The target was a bacterial MoxR family ATPase.

Target sequence: MVMATQNPIEQEGTYPLPEAQVDRFLLKTIINYPKKEEEKLIVRRNLLKEYPTPNKVMTTEAIQKAREIVKEVYLDEKIEKYLVDIVFATRYPAENELEQFKDMIAFGASPRASISLALAAKSYAFIKRRGYVIPEDIRAVAHSVLRHRIGLTYEAEANGITADDVISEILNTVDVP

Starting minibinder sequence: SITVEERGNHTTINITFPEDEDDPDNVAAMALMYLMNAVPDDYDPEKIITQTIRWKGRKIIRIVRAGDVYAVELPQ

In silico complex, binder last:
């Protein structure tokens, strides 16, 4: 039975971890790296070029419950300001002590990126079994959220500058609360 | 990287993490975020959306949405 847990939750953290047996099963399934034997099976399936028939692994209700639990992860006003400042710096590098990127960024991340960054950071905190976001959560997911949401100029390419380079410098420059 | 392919009413989204990504919790957080976004507030029942997340040459998760039906393929 999937109820046999490997990680008791009630003995960790300052904030209570949202309790959801389905979420713990989902997290374990998602973050488990396949073992060698499982990897061989995955490779064989891909080599057969078979499209698997969709199997319902989770119900819509289970996904909605997980979504509600992740939304309950606490995001303090100061931490929210921090993630907004990061996204804002992608659009206005000169105003954020990043003048070296003034001609390197063709377009910055939209305000919708702030919503995605907040959700990703809450998801990361949840995976870490915390009920609140810390700056390290935002830093852990910032590249994954932002790298495809900013565009670079041809000058940036000529200088070998990547989106990840820009994001790293933003993270090193924006004040951490 | 992210690639998007459209063929009729079927959209395929491929998300590949960089080879130097070494934090499995980052990959898991992004997978969780995309899974939660597969339950939209307003959906098109005639669309089929497939999202595949890959990391270090492996398929981590595949999510297929067709109307109000979801299927999640996990590594074994």
């Amino acid at each position: 039975m999937v109820m046999a847990t490997q990680n008791p939750i009630e003995q960790e953290g300052t904030y209570p971890l949202p309790e959801a047996q389905v979420d713990r099963f989902l997290l374990k399934t998602i973050i488990n790296y396949p073992k060698k034997e499982e990897e061989k099976l995955i490779v064989r399936r891909n080599l057969l070029k078979e499209y698997p028939t969709p199997n319902k692994v989770m119900t819509t209700e289970a996904i909605q419950k997980a979504r509600e639990i992740v939304k309950e992860v606490y995001l303090d006003e100061k931490i929210e300001k921090y993630l907004v400042d990061i996204v804002f710096a992608t659009r206005y590098p000169a105003e954020n002590e990043l003048e070296q990127f003034k001609d390197m960024i063709a377009f910055g991340a939209s305000p919708r990126a702030s919503i995605s960054l907040a959700l990703a950071a809450k998801s990361y905190a949840f995976i870490k079994r915390r009920g609140y976001v810390i700056p390290e959560d935002i830093r852990a997911v910032a590249h994954s959220v932002l790298r495809h949401r900013i565009g670079l100029t041809y000058e940036a390419e000529a200088n070998g500058i990547t989106a990840d380079d820009v994001i790293s410098e933003i993270l090193n420059t924006v004040d951490v609360p | 990287s992210i690639t998007v392919e459209e063929r009729g009413n079927h959209t395929t989204i491929n998300i590949t993490f960089p080879e130097d990504e070494d934090d499995p919790d980052n990959v898991a957080a992004m997978a969780l975020m995309y899974l939660m976004n597969a339950v939209p507030d307003d959906y098109d029942p005639e669309k089929i959306i497939t999202q595949t997340i890959r990391w270090k040459g492996r398929k981590i998760i595949r999510i297929v949405r067709a109307g109000d039906v979801y299927a999640v393929e996990l590594p074994q």

The structures and outcomes described here are all model predictions, and none was measured in an experiment.

Step 1 changed A to L at position 28, in the binder's first helix, and computed binding stayed about level. A28 had rested against target I31, whereas the larger leucine met target I127. The pose shifted, and binder R58 stopped packing against target Y33. Trading one hydrophobic partner for another apparently brought no net gain, and the starting design remained the incumbent.

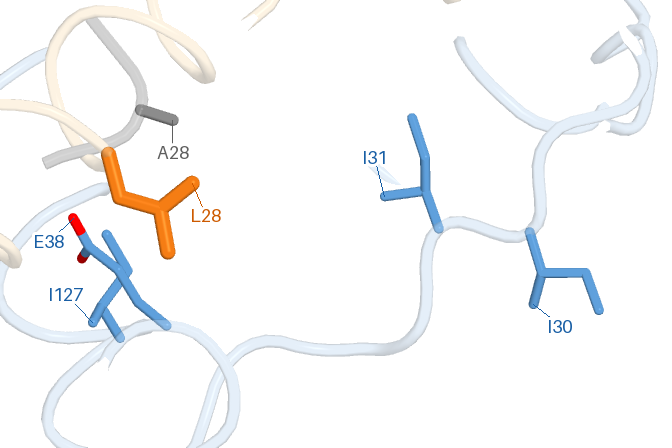
A to L at position 28, with the old side chain in gray, the new one in orange, and target I30, I31, E38 and I127 in blue. Throughout, dashed lines are the polar contacts of just the one model drawn; only those that persist from model to model count as bonds in the text.

Step 2 combined A to P at position 28 with M to L at position 36, and the pair was predicted to weaken binding greatly. In the incumbent, these helix residues touched target I31 (from A28) and R67, V70 and L119 (from M36). The variant could not be placed reliably and was dropped. Proline may have disturbed the helix, or leucine may have lacked methionine's reach, but the effects could not be separated.

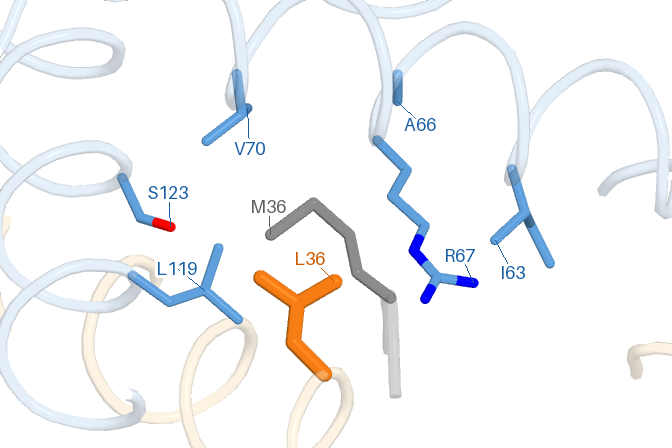
M to L at position 36, with the variant overlaid on the earlier pose near target R67, V70 and L119.

In step 3, A to I at position 71 left computed binding essentially unchanged. This residue, on the binder's fifth strand, went from grazing target K56 to packing against P54. As the pose moved, binder L32 gained target L27 while binder R58 lost its packing with target Y33. The changes may have offset each other, and the incumbent stayed.

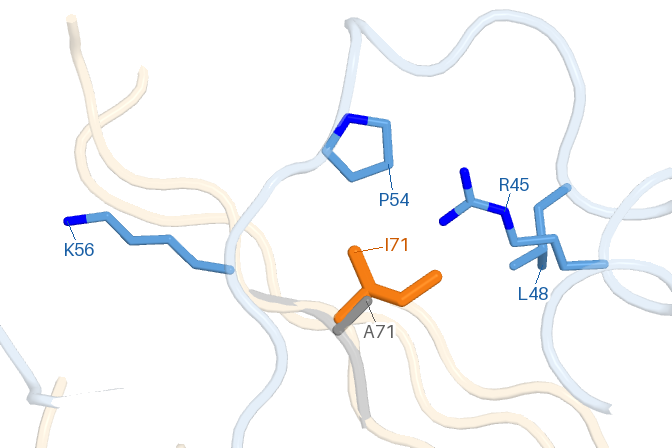
A to I at position 71, with the old binder overlaid on the new pose near target P54 and K56.

Step 4 tried A to V at position 71, which was predicted neither to strengthen nor to weaken binding appreciably. A faint contact with target K56 gave way to a faint one with V57. The shifted pose lacked the backbone hydrogen bond from binder V39 to target R67 and the packing of binder R58 against target Y33. Why these losses cost so little was unclear. Alanine was retained.

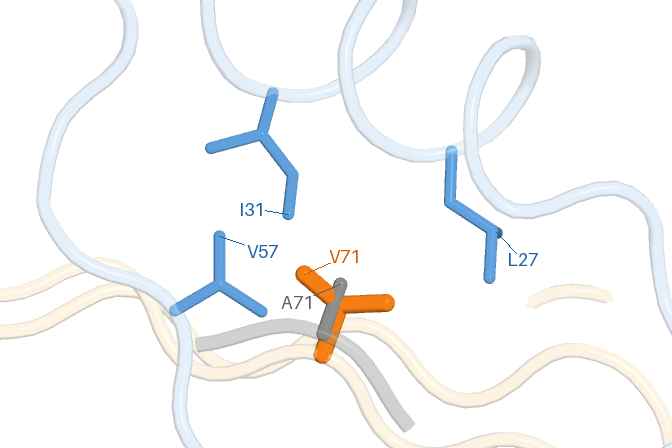
A to V at position 71, with the old binder overlaid on the new pose near target L27, I31 and V57.

With P to E at position 18 in step 5, computed binding went down. The loop proline had lain against target R147, and the variant had no dependable pose. Although glutamate can pair with arginine, proline's packing or its stiffening of the loop may have mattered more. P18 stayed.

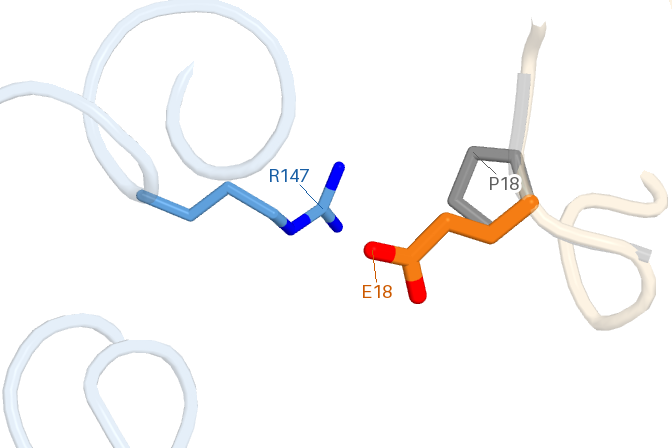
P to E at position 18, beside target R147.

Step 6 introduced M to I at position 30 and K to R at position 47, and computed binding rose sharply. In the binder's helix, M30 had contacted target S144 and V145, while I30 kept only S144. In a loop, K47 had no stable partner and R47 just brushed target T60. The pose shifted, separating binder I2 from target H148 and binder L74 from target T29. These contacts did not explain the gain, and neither mutation could be credited alone. Both were carried forward in the new incumbent.

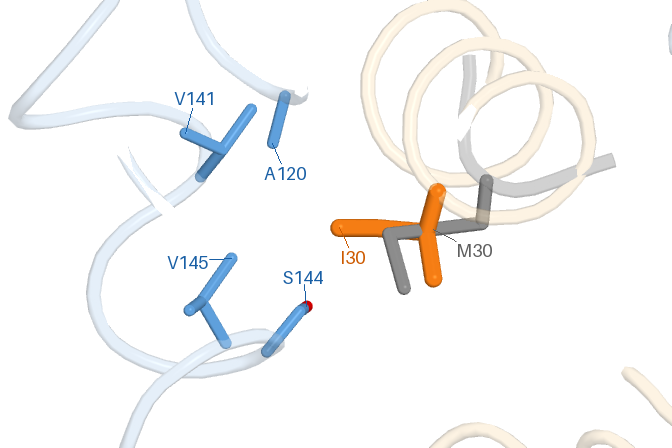
M to I at position 30, with target A120, V141, S144 and V145.

Step 7 paired F to L at position 17 with D to G at position 68, which was predicted to weaken binding severely. F17, on the second strand, had lightly touched target S144, and D68, on the fifth, had leaned on target T59. No trustworthy pose emerged, and the pair was discarded. A smaller hydrophobic side chain or a flexible glycine could each have loosened the binder's sheet.

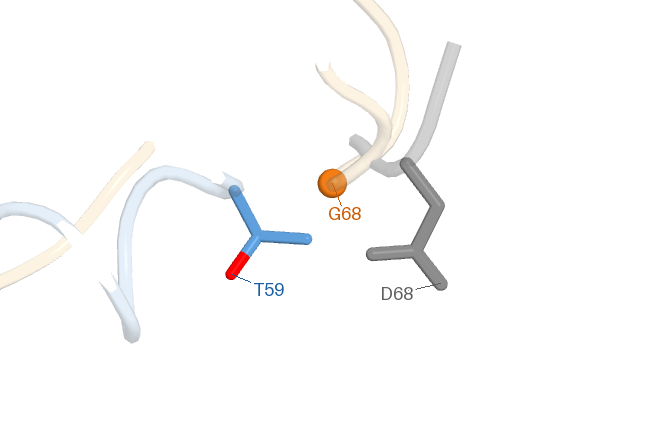
D to G at position 68, with the variant overlaid on the earlier pose beside target T59.

Step 8 made T to D at position 16, and computed binding fell steeply. Neither residue had a lasting target contact, but the pose moved and binder V39 left target Q64. Aspartate suits strands less well than threonine, so the cost may have arisen within the binder's second strand. T16 was kept.

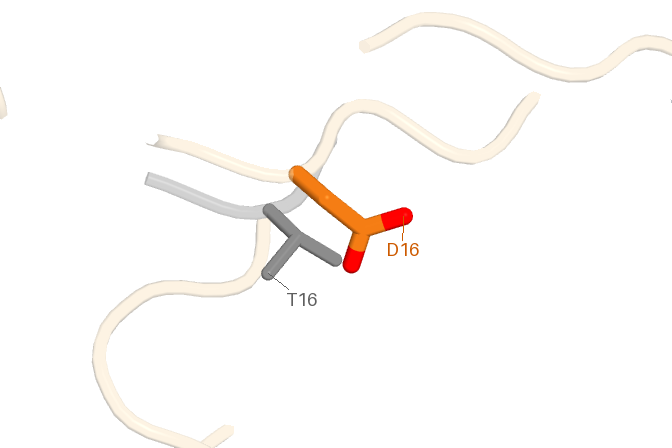
T to D at position 16, with the old binder overlaid on the new pose and no target residue near enough to draw.

In step 9, I to L at position 30 and L to F at position 74 together were predicted to weaken binding substantially. Binder L30 still met target S144, while position 74, on the fifth strand, switched from target E39 and I42 to target I30 and V57. In the shifted pose, binder I2 reached target H148, binder F17 packed against target S144, and binder N26 hydrogen-bonded to the backbone of target A140. Added contacts thus did not guarantee a better design, nor did they reveal which mutation was responsible. Neither was kept.

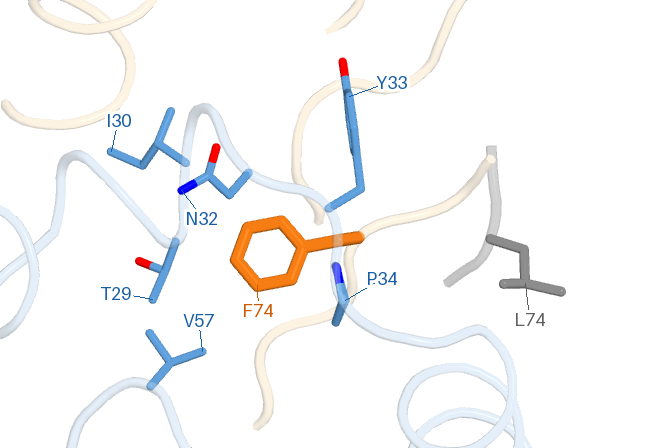
L to F at position 74, with the old binder overlaid on the new pose near target I30, Y33 and V57.

Step 10 changed L to V at position 74 and was predicted to strengthen binding greatly. The shorter side chain gave up target E39 and I42 and only skimmed Y51. As the binder resettled, its G67 formed a backbone-to-backbone hydrogen bond with target T60, and its D68 packed against target K56. Binder M36 exchanged target L119 for A66, and binder V39 lost target Q64. Valine is compact and favors strands, so it may have let the fifth strand sit better along the target. This variant became the incumbent.

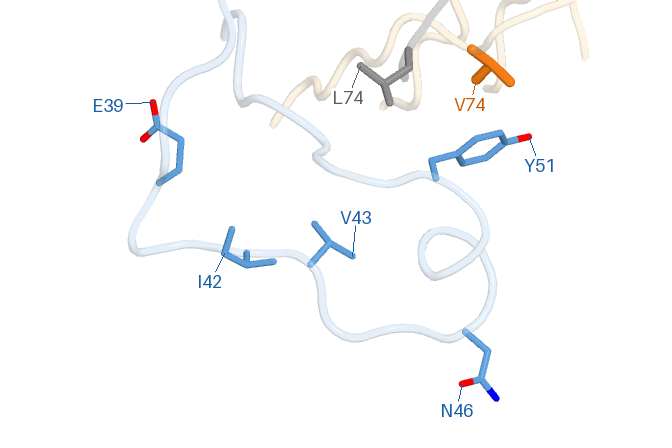
L to V at position 74, with target E39, I42 and Y51.

After Y to F at position 34 in step 11, computed binding hardly moved. The helix tyrosine had made only glancing contact with target H148 and R149, and phenylalanine had no consistent partner. Elsewhere, binder V74 picked up target P52. The hydroxyl seemed to contribute little, and the incumbent stood.

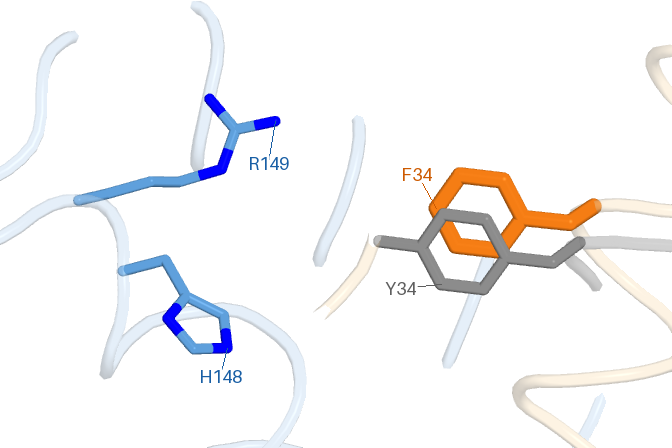
Y to F at position 34, near target H148 and R149.

Step 12 brought P to W at position 24 and D to F at position 25, and computed binding dropped a long way. At the start of the helix, W24 lost proline's slight contact with target I31. F25 still lay against target Y124, I127 and K128, but could not make aspartate's salt bridges to target K28 and K128. The pose shifted, adding packing at binder L32 and V39 but parting binder V69 from target V57. The lost charge was a plausible cause, though removing proline could also have contributed. Both mutations were rejected.

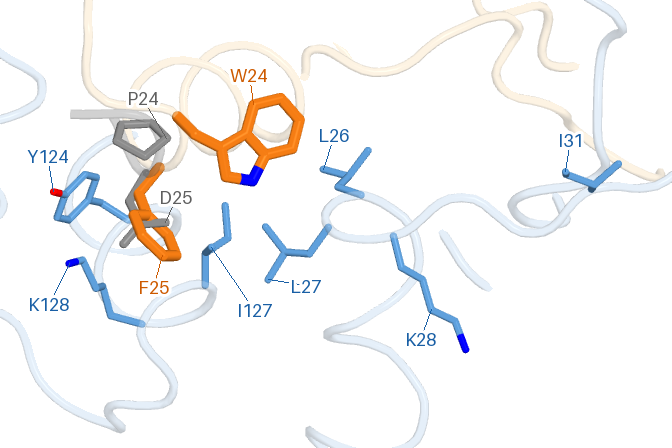
P to W at position 24 and D to F at position 25, with target K28, I31, Y124, I127 and K128.

Step 13, A to Q at position 71, was predicted to weaken binding markedly. In this incumbent, A71 packed against target V57 and shared a backbone hydrogen bond with target N55. Glutamine held neither. The shifted pose also broke the bond from binder G67 to target T60, along with the packing and salt bridge between binder D68 and target K56. A long polar side chain probably fitted this closely paired strand poorly, so A71 stayed. Isoleucine and valine had been tolerated here, but in the starting design, which sat differently.

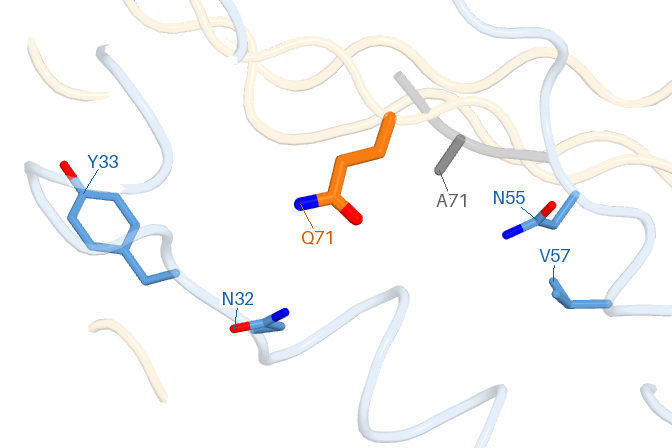
A to Q at position 71, with target N32, Y33, N55 and V57.

Step 14 changed Y to E at position 43, sending computed binding far down. The loop tyrosine had only grazed target T60 and Q64, and glutamate made no steady contact. The pose moved, and backbone hydrogen bonds disappeared from binder V39 to target R67 and from binder P40 and D41 to target Q64. New packing by binder M36, Y70 and V72 evidently did not compensate. Y43, which was retained, may have held the loop in shape.

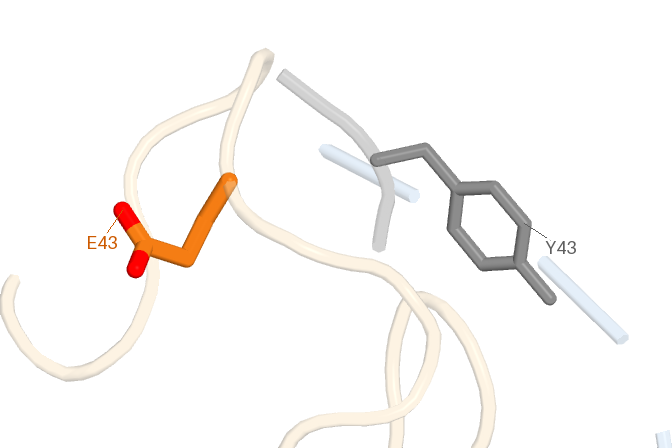
Y to E at position 43, with the old binder overlaid on the new pose and no target residue within drawing range.

Step 15 combined I to M at position 60 with R to E at position 62, and computed binding held steady. On the fourth strand, I60 had packed against target I30 and R62 had just reached it. Neither replacement stayed in contact, suggesting that this patch mattered little. The incumbent was unchanged.

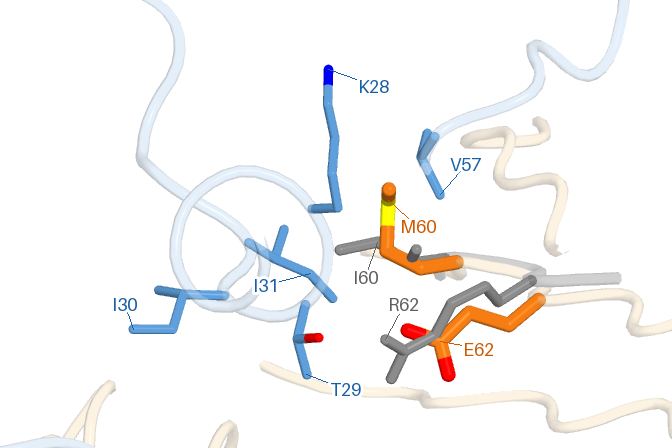
I to M at position 60 and R to E at position 62, near target K28, I30 and V57.

In step 16, N to H at position 37 and D to I at position 41 were predicted to weaken binding by a wide margin. H37, in the helix, pressed more fully against target L119 than asparagine had. In the following loop, I41 lost aspartate's salt bridge to target R67 and the backbone hydrogen bond to target Q64, and the binder adopted a different pose. Losing that polar anchor could explain the result, as could histidine's extra bulk. The pair was set aside.

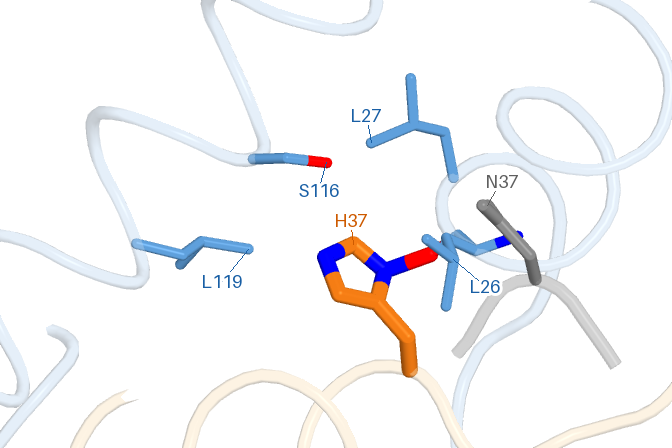
N to H at position 37, with the old binder overlaid on the new pose near target S116 and L119.

Step 17 tried I to F at position 60, with no real change in computed binding. Where isoleucine had rested on target I30, the ring only brushed target I30 and N32. This again suggested a tolerant position, and the incumbent kept I60.

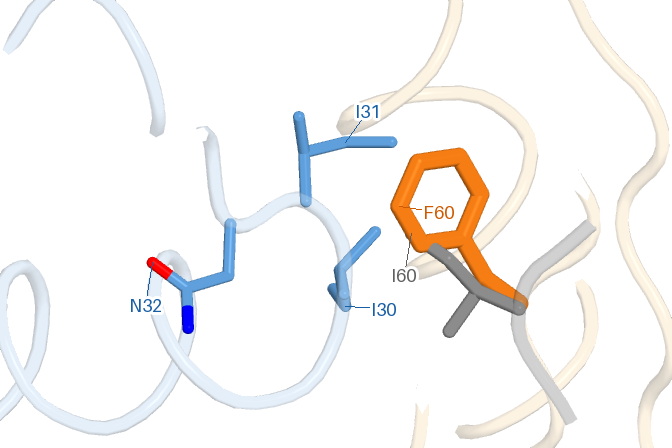
I to F at position 60, with target I30, I31 and N32.

Step 18 made L to I at position 32 and I to R at position 63, and computed binding went down heavily. In the helix, L32 had nestled against target L27 and F126, whereas I32 met target S123 and I127. Position 63, on the fourth strand, had no lasting target contact in either form. Isoleucine's branching may have suited the hydrophobic patch less well, or arginine may have unsettled the binder's fold. Neither mutation was adopted.

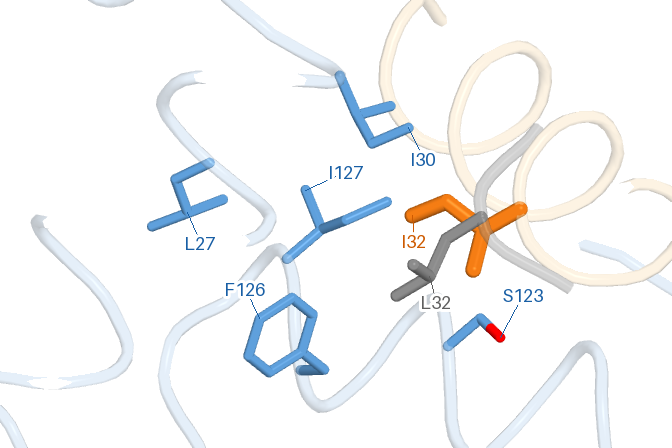
L to I at position 32, with target L27, S123, F126 and I127.

The best design overall came from step 10 and carried M to I at position 30, K to R at position 47 and L to V at position 74. It was predicted to bind far more strongly than the starting design, and its interface was modelled with confidence.

Final sequence: SITVEERGNHTTINITFPEDEDDPDNVAAIALMYLMNAVPDDYDPERIITQTIRWKGRKIIRIVRAGDVYAVEVPQ

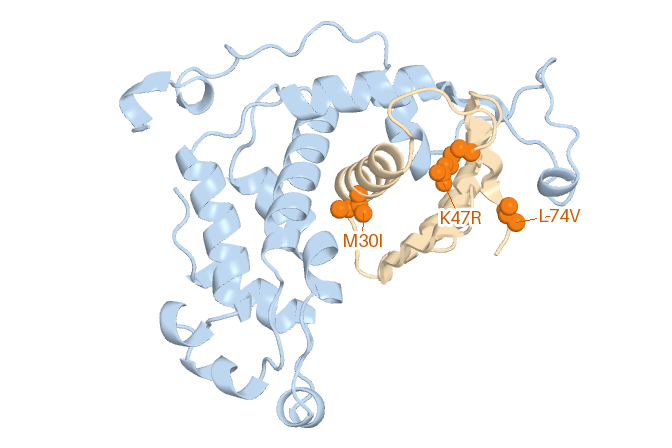
The whole final complex, with the target in pale blue, the binder in pale orange, and side chains that differ from the start as orange spheres.

Against this target, the predictions favored a helix with a hydrophobic face and polar anchors near its ends. Binder A29 lay against target S123 and Y124, L32 against target L27 and F126, M33 against target S116, L119 and A120, L35 against target I63, and M36 against target A66, R67 and V70. Acidic side chains suited both flanks, with binder D25 pairing with target K28 and K128 and binder D41 with target R67. Binder residues 67 to 71 added backbone hydrogen bonds along target N55 to T60, in an arrangement that favored a small A71 and a compact V74. Binder I30 and R47 were favored as a pair.

The predictions argued against glutamine at binder position 71 and against acidic replacements for binder T16, P18 or Y43, even where direct contact was slight. They also suggested caution about removing the anchoring aspartates, branching differently at position 32, or putting proline within the helix or glycine in the fifth strand, although each of those mutations was tried only alongside another.